Designing an antibody Fv against a Nitrospira nucleotidyltransferase domain

A protein surface that mixes acidic, basic and small neutral residues poses an awkward chemical problem. A binder must cover the limited nonpolar area while compensating the polar groups it takes away from water. The site considered here, formed by helices and loops of a nucleotidyltransferase domain-containing protein from Nitrospira sp., is such a surface.

Target sequence: MRTIDTLSAQEHAALSDLRKRVDEALPGRSLRWTLFGSRARGDAEPDSDMDVLLELDVERLDLATKRRIRRLAGEVSLKHGLVISFLLVDQVQARERGDYSILTNIREEGIPL

Starting antibody Fv: VH: EVQLVESGGGLVQPGGSLRLSCAASGFTDTEDPMHWVRQAPGKGLEWVGWIVPGSGKTDYADSVKGRFTISADTSKNTAYLQMNSLRAEDTAVYYCARGNSGMEYWGQGTLVTVSS VL: DIQMTQSPSSLSASVGDRVTITCRASQDIRKNLAWYQQKPGKAPKLLIYSASTLQSGVPSRFSGSGSGTDFTLTISSLQPEDFATYYCQQNHKSKVTFGQGTKVEIK

Backbone model:
Amino acid sequence: MRTIDTLSAQEHAALSDLRKRVDEALPGRSLRWTLFGSRARGDAEPDSDMDVLLELDVERLDLATKRRIRRLAGEVSLKHGLVISFLLVDQVQARERGDYSILTNIREEGIPL
Amino acid sequence: EVQLVESGGGLVQPGGSLRLSCAASGFTDTEDPMHWVRQAPGKGLEWVGWIVPGSGKTDYADSVKGRFTISADTSKNTAYLQMNSLRAEDTAVYYCARGNSGMEYWGQGTLVTVSS
Amino acid sequence: DIQMTQSPSSLSASVGDRVTITCRASQDIRKNLAWYQQKPGKAPKLLIYSASTLQSGVPSRFSGSGSGTDFTLTISSLQPEDFATYYCQQNHKSKVTFGQGTKVEIK
Repeated sequence: MRTIDTLSAQEHAALSDLRKRVDEALPGRSLRWTLFGSRARGDAEPDSDMDVLLELDVERLDLATKRRIRRLAGEVSLKHGLVISFLLVDQVQARERGDYSILTNIREEGIPL
Repeated sequence: EVQLVESGGGLVQPGGSLRLSCAASGFTDTEDPMHWVRQAPGKGLEWVGWIVPGSGKTDYADSVKGRFTISADTSKNTAYLQMNSLRAEDTAVYYCARGNSGMEYWGQGTLVTVSS
Repeated sequence: DIQMTQSPSSLSASVGDRVTITCRASQDIRKNLAWYQQKPGKAPKLLIYSASTLQSGVPSRFSGSGSGTDFTLTISSLQPEDFATYYCQQNHKSKVTFGQGTKVEIK
């Protein structure tokens, strides 16, 4: 499992750019960012997805906002030459999933950003 | 047109300090990683460090860690290399380079000579 | 740190020759490898990234292959402008390293 300090310059640049764009689009709403999947494990190829969990301080994430966030990820992906895959979690989802397993595993086993 | 221009090289005594600049023009933003790479006369390329300008995150080669600091001023689209406690083995042409999957853009280099 | 070892250190070749340069990483770097060309007095030029992807504007006679620890740059038919020094470079982790270079000289 990699640490934040072992991520490449490209990975850092993509994550920094992504965070900036999302924070501008949803000021004060990002609660927690976690890198998971193959890039967190250290077995990714250059074309592997960058899997990102983003937990939002938004009660219910509507379709238009989901589309906007995914559009930002696409712009960052094209610019930095890697593919970003989001798992977005709103407050409804956090309550429904919050006491176990998939989100807890990602938080504990991923790289906190 | 995209361009990187290094400046600030020169002659300095051992133990001295010098600050290099890398001015970028023609880029639409400042988010891509910027690297410093040096080449001693007649030798190969040696990576010095990088910065992600938006976050300020950096990393350095062990040979310069603690002596060199990379910073960026995104409003001027410029990165800097502050070199302290210079040694004779730091004598090199210093390039700045920029890119994601590889270092796609390079400056022409600036010579730093560390000599008594 | 990940060390990169190129082979050979130098070679002599004629125009039209097929040239092969190898690069070995001290640990598995997947395909996180780039190749650069440098002519005397000039900055390096990116040729290939991600082990095998040709940079825009680079002639198709250049190709890269490999994954893991062993990588190859091939020039299918050497041209006069290809006499230069070639470097591999890994970007698998945060710290970047270059190989020591391979000088391609006219025979």

Residues are numbered sequentially along each chain, not by an antibody numbering scheme. None of these antibodies has been made or assayed, and all structures and binding effects are computed. Each variant is compared with the parent sequence, meaning the best design up to that point.

(1) Evaluating heavy-chain P33L + light-chain K93G + light-chain S94A suggests much poorer predicted binding. In the parent, Pro33 rests against target Ala9 and Ala13, Ser94 lies against target Thr6 with a hydrogen bond between their backbones, and Lys93 only grazes the target. The variant cannot be placed reliably, so the loss cannot be traced to any one replacement.

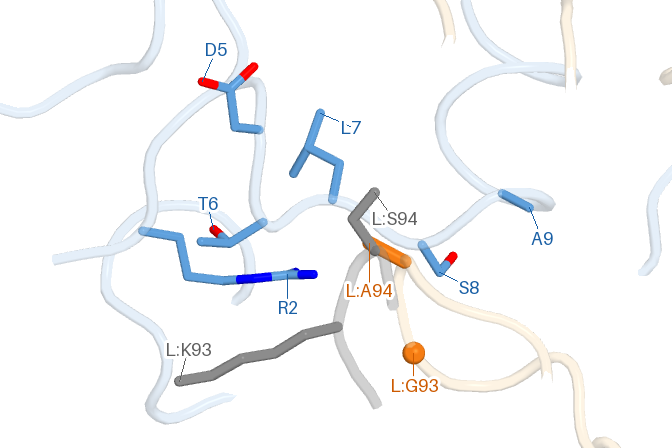
Light-chain K93G + S94A beside target Arg2 and Asp5 through Ala9, with old side chains gray, new ones orange and target residues blue. Each close-up shows one of several predicted models, with close polar atoms joined by dashes; a bond that most other predictions lack is treated as absent in the text.

(2) If heavy-chain E31Y is applied, binding is predicted to go down. Glu31 touches target Asp17 and forms a salt bridge with target Lys20. Tyrosine instead hydrogen-bonds to Lys20 and lies against it and target Lys79, while heavy-chain Asn100 loses its hydrogen bond to target His80. In this sequence background, the new packing apparently does not repay the lost polar interactions.

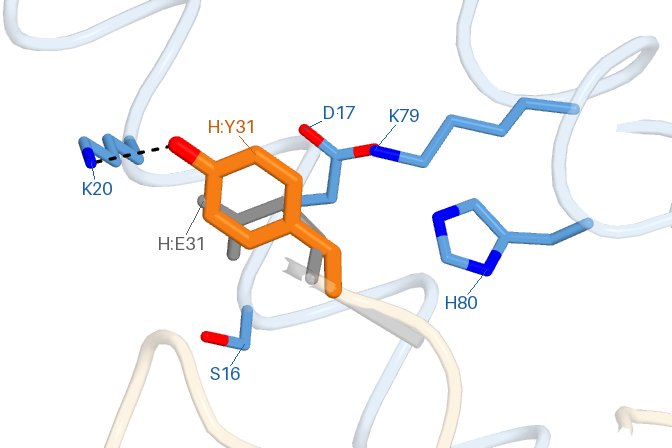
Heavy-chain E31Y near target Asp17, Lys20, Lys79 and His80.

(3) Once heavy-chain N100D is made, the antibody is expected to grip far more loosely than the parent sequence does. Asn100 fits against target Gln10 and His80 and hydrogen-bonds to the latter, whereas the variant has no dependable bound structure. Aspartate keeps the shape of asparagine, so its added charge or its lack of a side-chain hydrogen-bond donor is the likely cause.

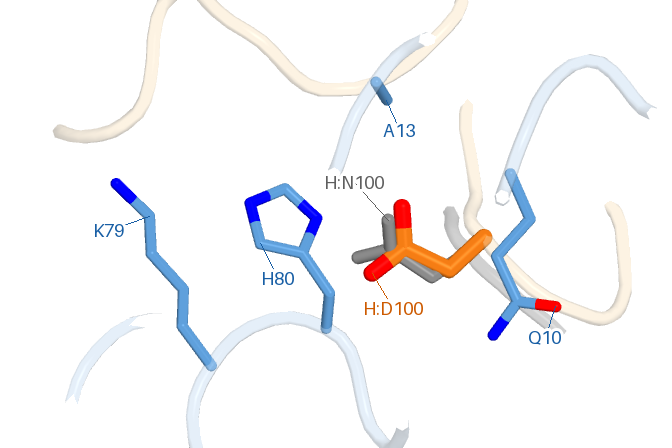
Heavy-chain N100D near target Gln10, Ala13, Lys79 and His80.

(4) Set against the parent sequence, heavy-chain E31R + heavy-chain D32E + light-chain S94N is markedly inferior in predicted binding. Arginine reverses the charge that pairs with target Lys20, and asparagine enlarges the residue beside target Thr6. Asp32 has only faint contact with target Lys79 and His80. Repulsion and crowding are both plausible, but the modelled complex is too uncertain to separate them.

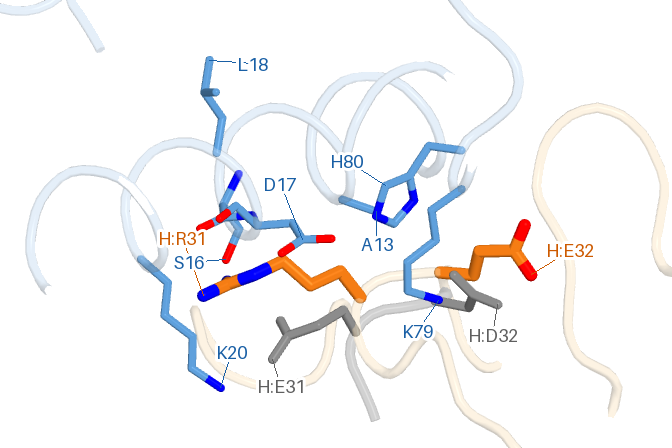
Heavy-chain E31R + D32E overlaid on the parent's pose, near target Asp17, Lys20, Lys79 and His80.

(5) The prediction for heavy-chain S101L + light-chain R30I + light-chain N91L is strongly affinity-reducing. In the parent, Ser101 hydrogen-bonds to target Gln10, Arg30 lies against target Asp43 and Glu45, and Asn91 skims target Ser8. No trustworthy arrangement emerges for the variant. Hydrocarbon side chains probably suit these polar surroundings poorly, although their separate effects are unknown.

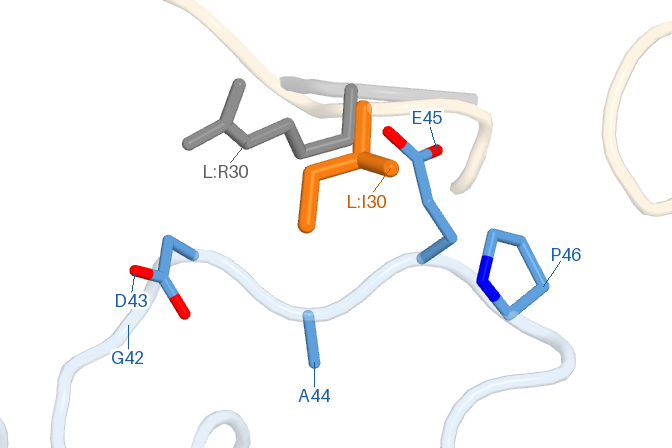
Light-chain R30I overlaid on the parent's pose, beside target Gly42 through Pro46.

(6) The takeaway for heavy-chain S101Q is that predicted binding improves. The serine hydrogen bond to target Gln10 gives way to glutamine packing against target Gly81. A longer side chain that remains polar may reach this loop more comfortably, though the exchange of contacts alone does not explain the gain. S101Q enters the parent sequence.

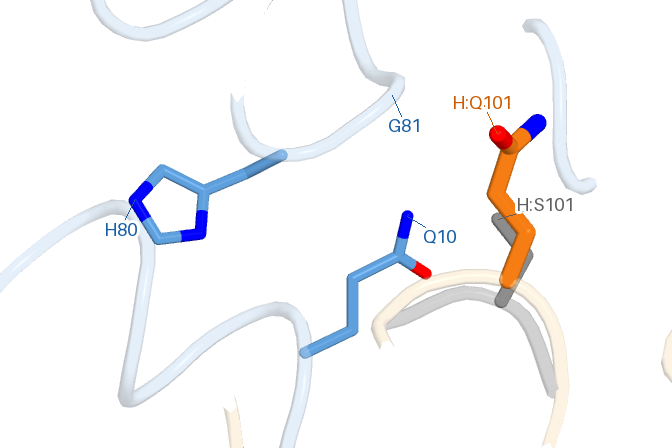
Heavy-chain S101Q near target Gln10, His80 and Gly81.

(7) Evaluating heavy-chain D29L + E31Y + D32N suggests better predicted binding. Leu29 gives up the aspartate's salt bridge with target Lys79 and finds no lasting contact, while Asn32 stays peripheral. Tyr31 spreads over target Ser16, Asp17 and Lys20, replacing a glutamate that pairs with Lys20 but also sits near the like charge of Asp17. The heavy-chain Thr30 backbone gains a hydrogen bond to Lys79. Heavy-chain Asn100 shifts its hydrogen bond to the backbone of target His80, and heavy-chain Gln101 trades packing for a hydrogen bond to the backbone of target Gly81. Since E31Y alone is unfavorable in variant 2, its value may depend on context, or the other replacements may supply the gain. All three are carried forward.

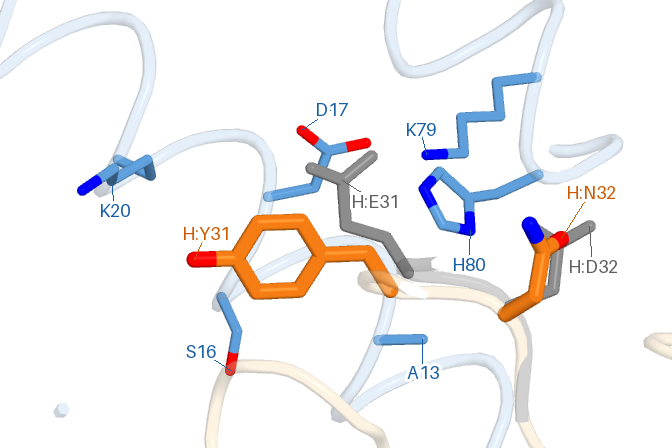
Heavy-chain E31Y + D32N near target Ser16, Asp17, Lys20 and Lys79.

(8) If light-chain K93F is applied, binding is expected to fall. Lysine only brushes target Arg2 and Thr6 through Ser8, and phenylalanine likewise only brushes Thr6 and Ser8. Light-chain Asn32 even gains a hydrogen bond to the backbone of target Ala44, so the contacts do not explain the decline.

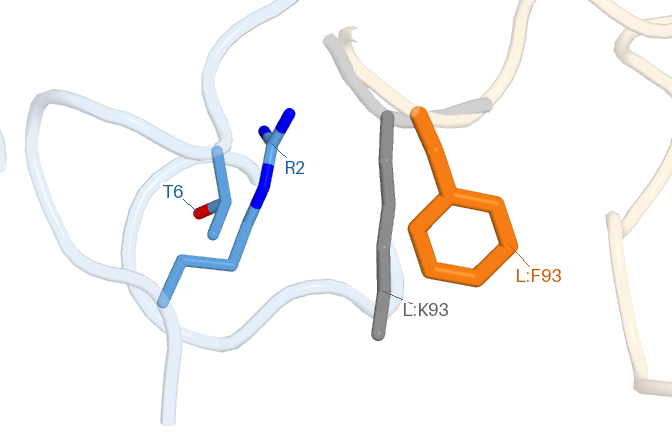
Light-chain K93F near target Arg2 and Thr6.

(9) Once light-chain S94I is made, the modelled grip is far looser than that of the parent sequence. Ser94 sits against target Thr6, bonds to it backbone to backbone, and in this parent also hydrogen-bonds to the backbone of target Leu7. The variant has no reliable placement. Isoleucine lacks the hydroxyl, and its branched side chain may keep the backbones apart.

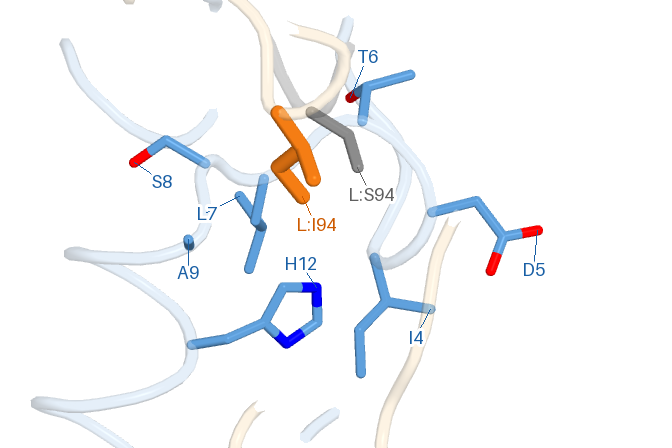
Light-chain S94I overlaid on the parent's pose, near target Thr6, Leu7 and Ser8.

(10) Compared with the parent sequence, light-chain S94F is greatly inferior in computed binding. A bulky ring replaces the serine that meets target Thr6 and Leu7, and no convincing complex results. Together with variant 9, this suggests that the close approach here calls for a small, perhaps polar, residue.

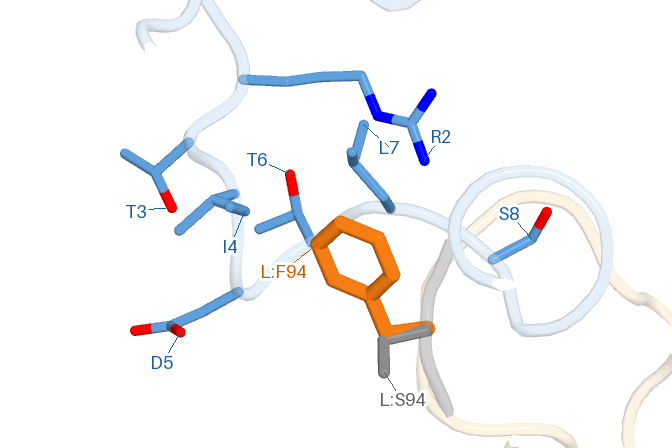
Light-chain S94F overlaid on the parent's pose, beside target Arg2 through Ser8.

(11) Heavy-chain T30E + light-chain N32F is predicted to be affinity-enhancing. Glu30 keeps the backbone hydrogen bond to target Lys79 and adds a salt bridge with target Lys20, which thus regains an acidic partner. Where Asn32 touches only target Pro46, Phe32 covers Ala44, Glu45 and Pro46, as a flat ring can against proline and exposed backbone. Light-chain Arg30 also gains a salt bridge with Glu45. Either replacement may contribute, and both join the parent sequence.

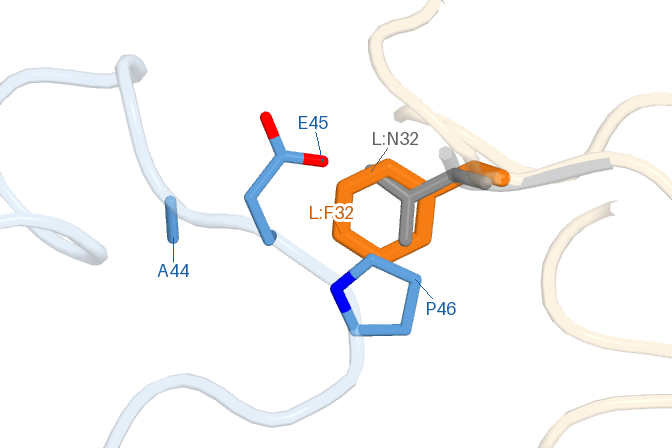
Light-chain N32F beside target Ala44, Glu45 and Pro46.

(12) For heavy-chain V52Y + light-chain H92S, the upshot is that predicted binding deteriorates sharply. Val52 rests on target Ala13, while His92 scarcely reaches target Arg2 and Gly42. Tyrosine may be too large to fit against the helix, but without a credible bound structure neither replacement can be singled out.

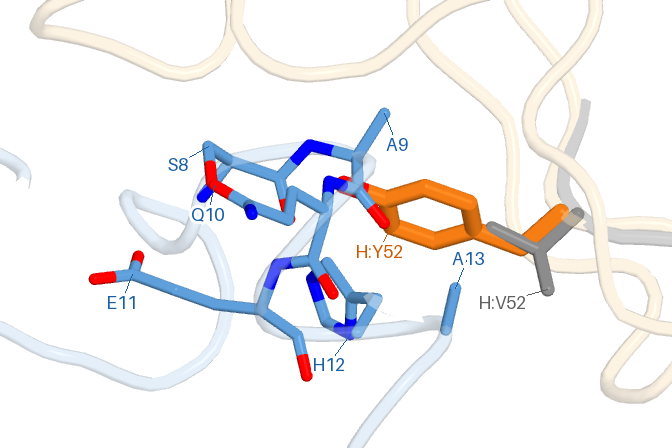
Heavy-chain V52Y overlaid on the parent's pose, beside target Ser8 through Ala13.

(13) Evaluating heavy-chain Y31W points to much poorer predicted binding. Like tyrosine, tryptophan covers target Ser16, Asp17 and Lys20. However, heavy-chain Glu30 loses its backbone hydrogen bond to target Lys79, and light-chain Arg30 loses its salt bridge with target Glu45. The larger ring may shift the seating of the whole antibody.

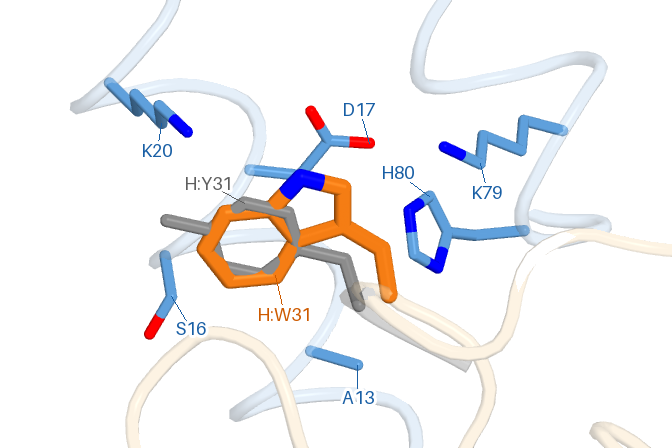
Heavy-chain Y31W near target Ser16, Asp17, Lys20 and Lys79.

(14) If heavy-chain P33D + light-chain R30Y is applied, binding is predicted to drop steeply. Aspartate puts a charge where proline meets the methyl groups of target Ala9 and Ala13. Tyrosine removes the positive charge that lies beside target Asp43 and pairs with Glu45. Either could be costly, and the variant's own contacts cannot be assigned with confidence.

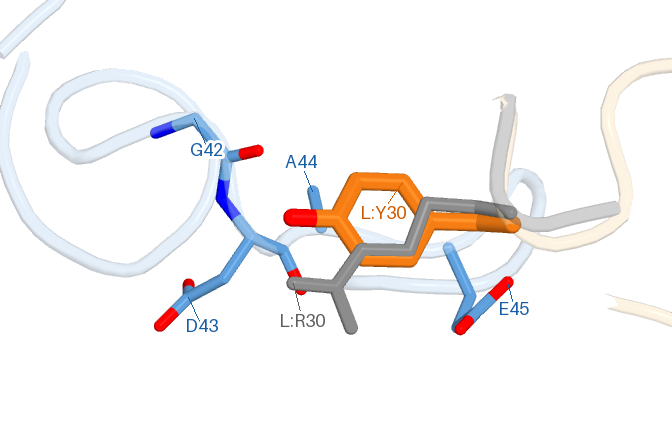
Light-chain R30Y overlaid on the parent's pose, beside target Gly42 through Glu45.

(15) Once light-chain F32I is made, the antibody is expected to hold the target more loosely than the parent sequence does. Isoleucine retains contact with target Pro46 but no longer covers Ala44 and Glu45. Both side chains are hydrophobic, so the breadth of the ring appears to matter.

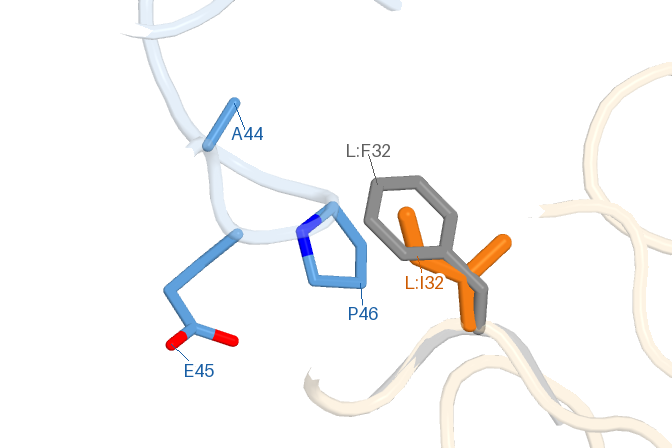
Light-chain F32I beside target Ala44, Glu45 and Pro46.

(16) Set against the parent sequence, heavy-chain W50V is inferior in modelled binding. Tryptophan lies against target Ala9 and His12, whereas valine hardly reaches Ala9. Light-chain Ser94 also loses its packing and backbone hydrogen bond with target Thr6, suggesting that the large ring supports the neighboring interface too.

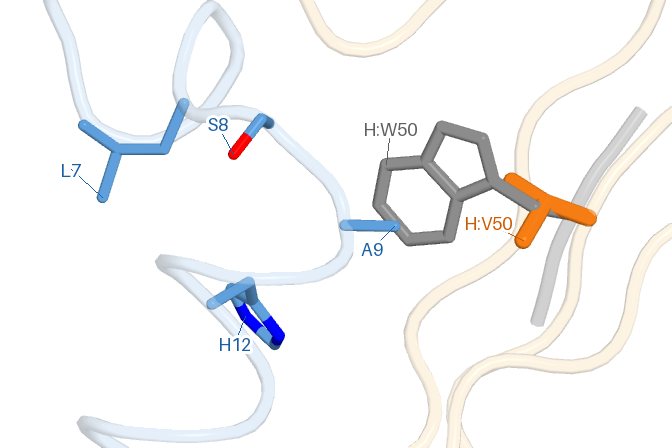
Heavy-chain W50V near target Leu7, Ser8, Ala9 and His12.

(17) The prediction for light-chain R30L is affinity-reducing. Leucine still touches target Asp43 but cannot form arginine's salt bridge with target Glu45, and the light-chain Lys31 backbone loses its hydrogen bond to that glutamate. Packing alone seems insufficient beside this acidic loop.

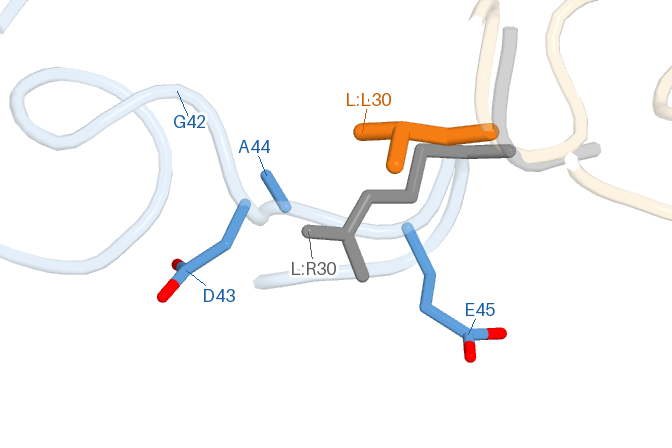
Light-chain R30L beside target Gly42, Asp43, Ala44 and Glu45.

(18) The takeaway for light-chain R30W is that computed binding deteriorates greatly. Tryptophan touches target Asp43 and adds a hydrogen bond to the backbone of target Gly42, yet target Glu45 again loses its salt bridge and its bond to the light-chain Lys31 backbone. Leucine shares those losses, so the larger penalty may reflect bulk.

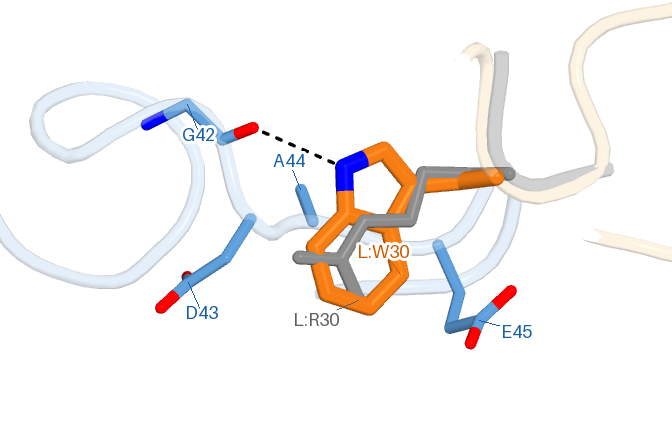
Light-chain R30W beside target Gly42, Asp43, Ala44 and Glu45.

The best design overall is variant 11, which carries heavy-chain D29L + T30E + E31Y + D32N + S101Q and light-chain N32F. Its predicted binding is far better than that of the starting antibody, and its interface is modelled with confidence.

Final sequence: VH: EVQLVESGGGLVQPGGSLRLSCAASGFTLEYNPMHWVRQAPGKGLEWVGWIVPGSGKTDYADSVKGRFTISADTSKNTAYLQMNSLRAEDTAVYYCARGNQGMEYWGQGTLVTVSS VL: DIQMTQSPSSLSASVGDRVTITCRASQDIRKFLAWYQQKPGKAPKLLIYSASTLQSGVPSRFSGSGSGTDFTLTISSLQPEDFATYYCQQNHKSKVTFGQGTKVEIK

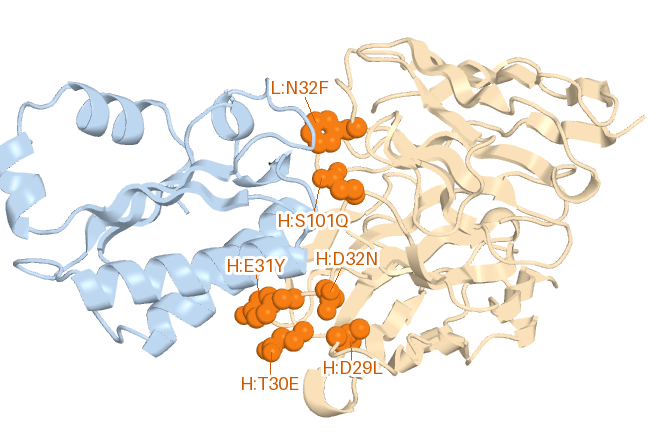
The whole final complex, with the target pale blue, the antibody pale orange and side chains that differ from the start as orange spheres.

Against the target's helices, the predictions favor closely sized packing groups with polar partners alongside. Heavy-chain Pro33, Trp50 and Val52 cover target Ala9, His12 and Ala13, although only the tryptophan is examined by a single replacement. Heavy-chain Glu30 pairs with target Lys20, and in that setting heavy-chain position 31 favors tyrosine over tryptophan. Heavy-chain position 100 favors a neutral amide beside target His80. Heavy-chain position 101 favors glutamine over serine, though its partner varies and in the final model is the backbone of target Pro46.

Against the target's loops, the predictions favor a positive charge at light-chain position 30 for target Glu45, an aromatic ring at light-chain position 32 across target Ala44 to Pro46, and a small serine at light-chain position 94 beside target Thr6. They argue against an acid at heavy-chain position 100, a small side chain in place of heavy-chain Trp50, and bulky hydrophobic residues at light-chain positions 30, 93 and 94.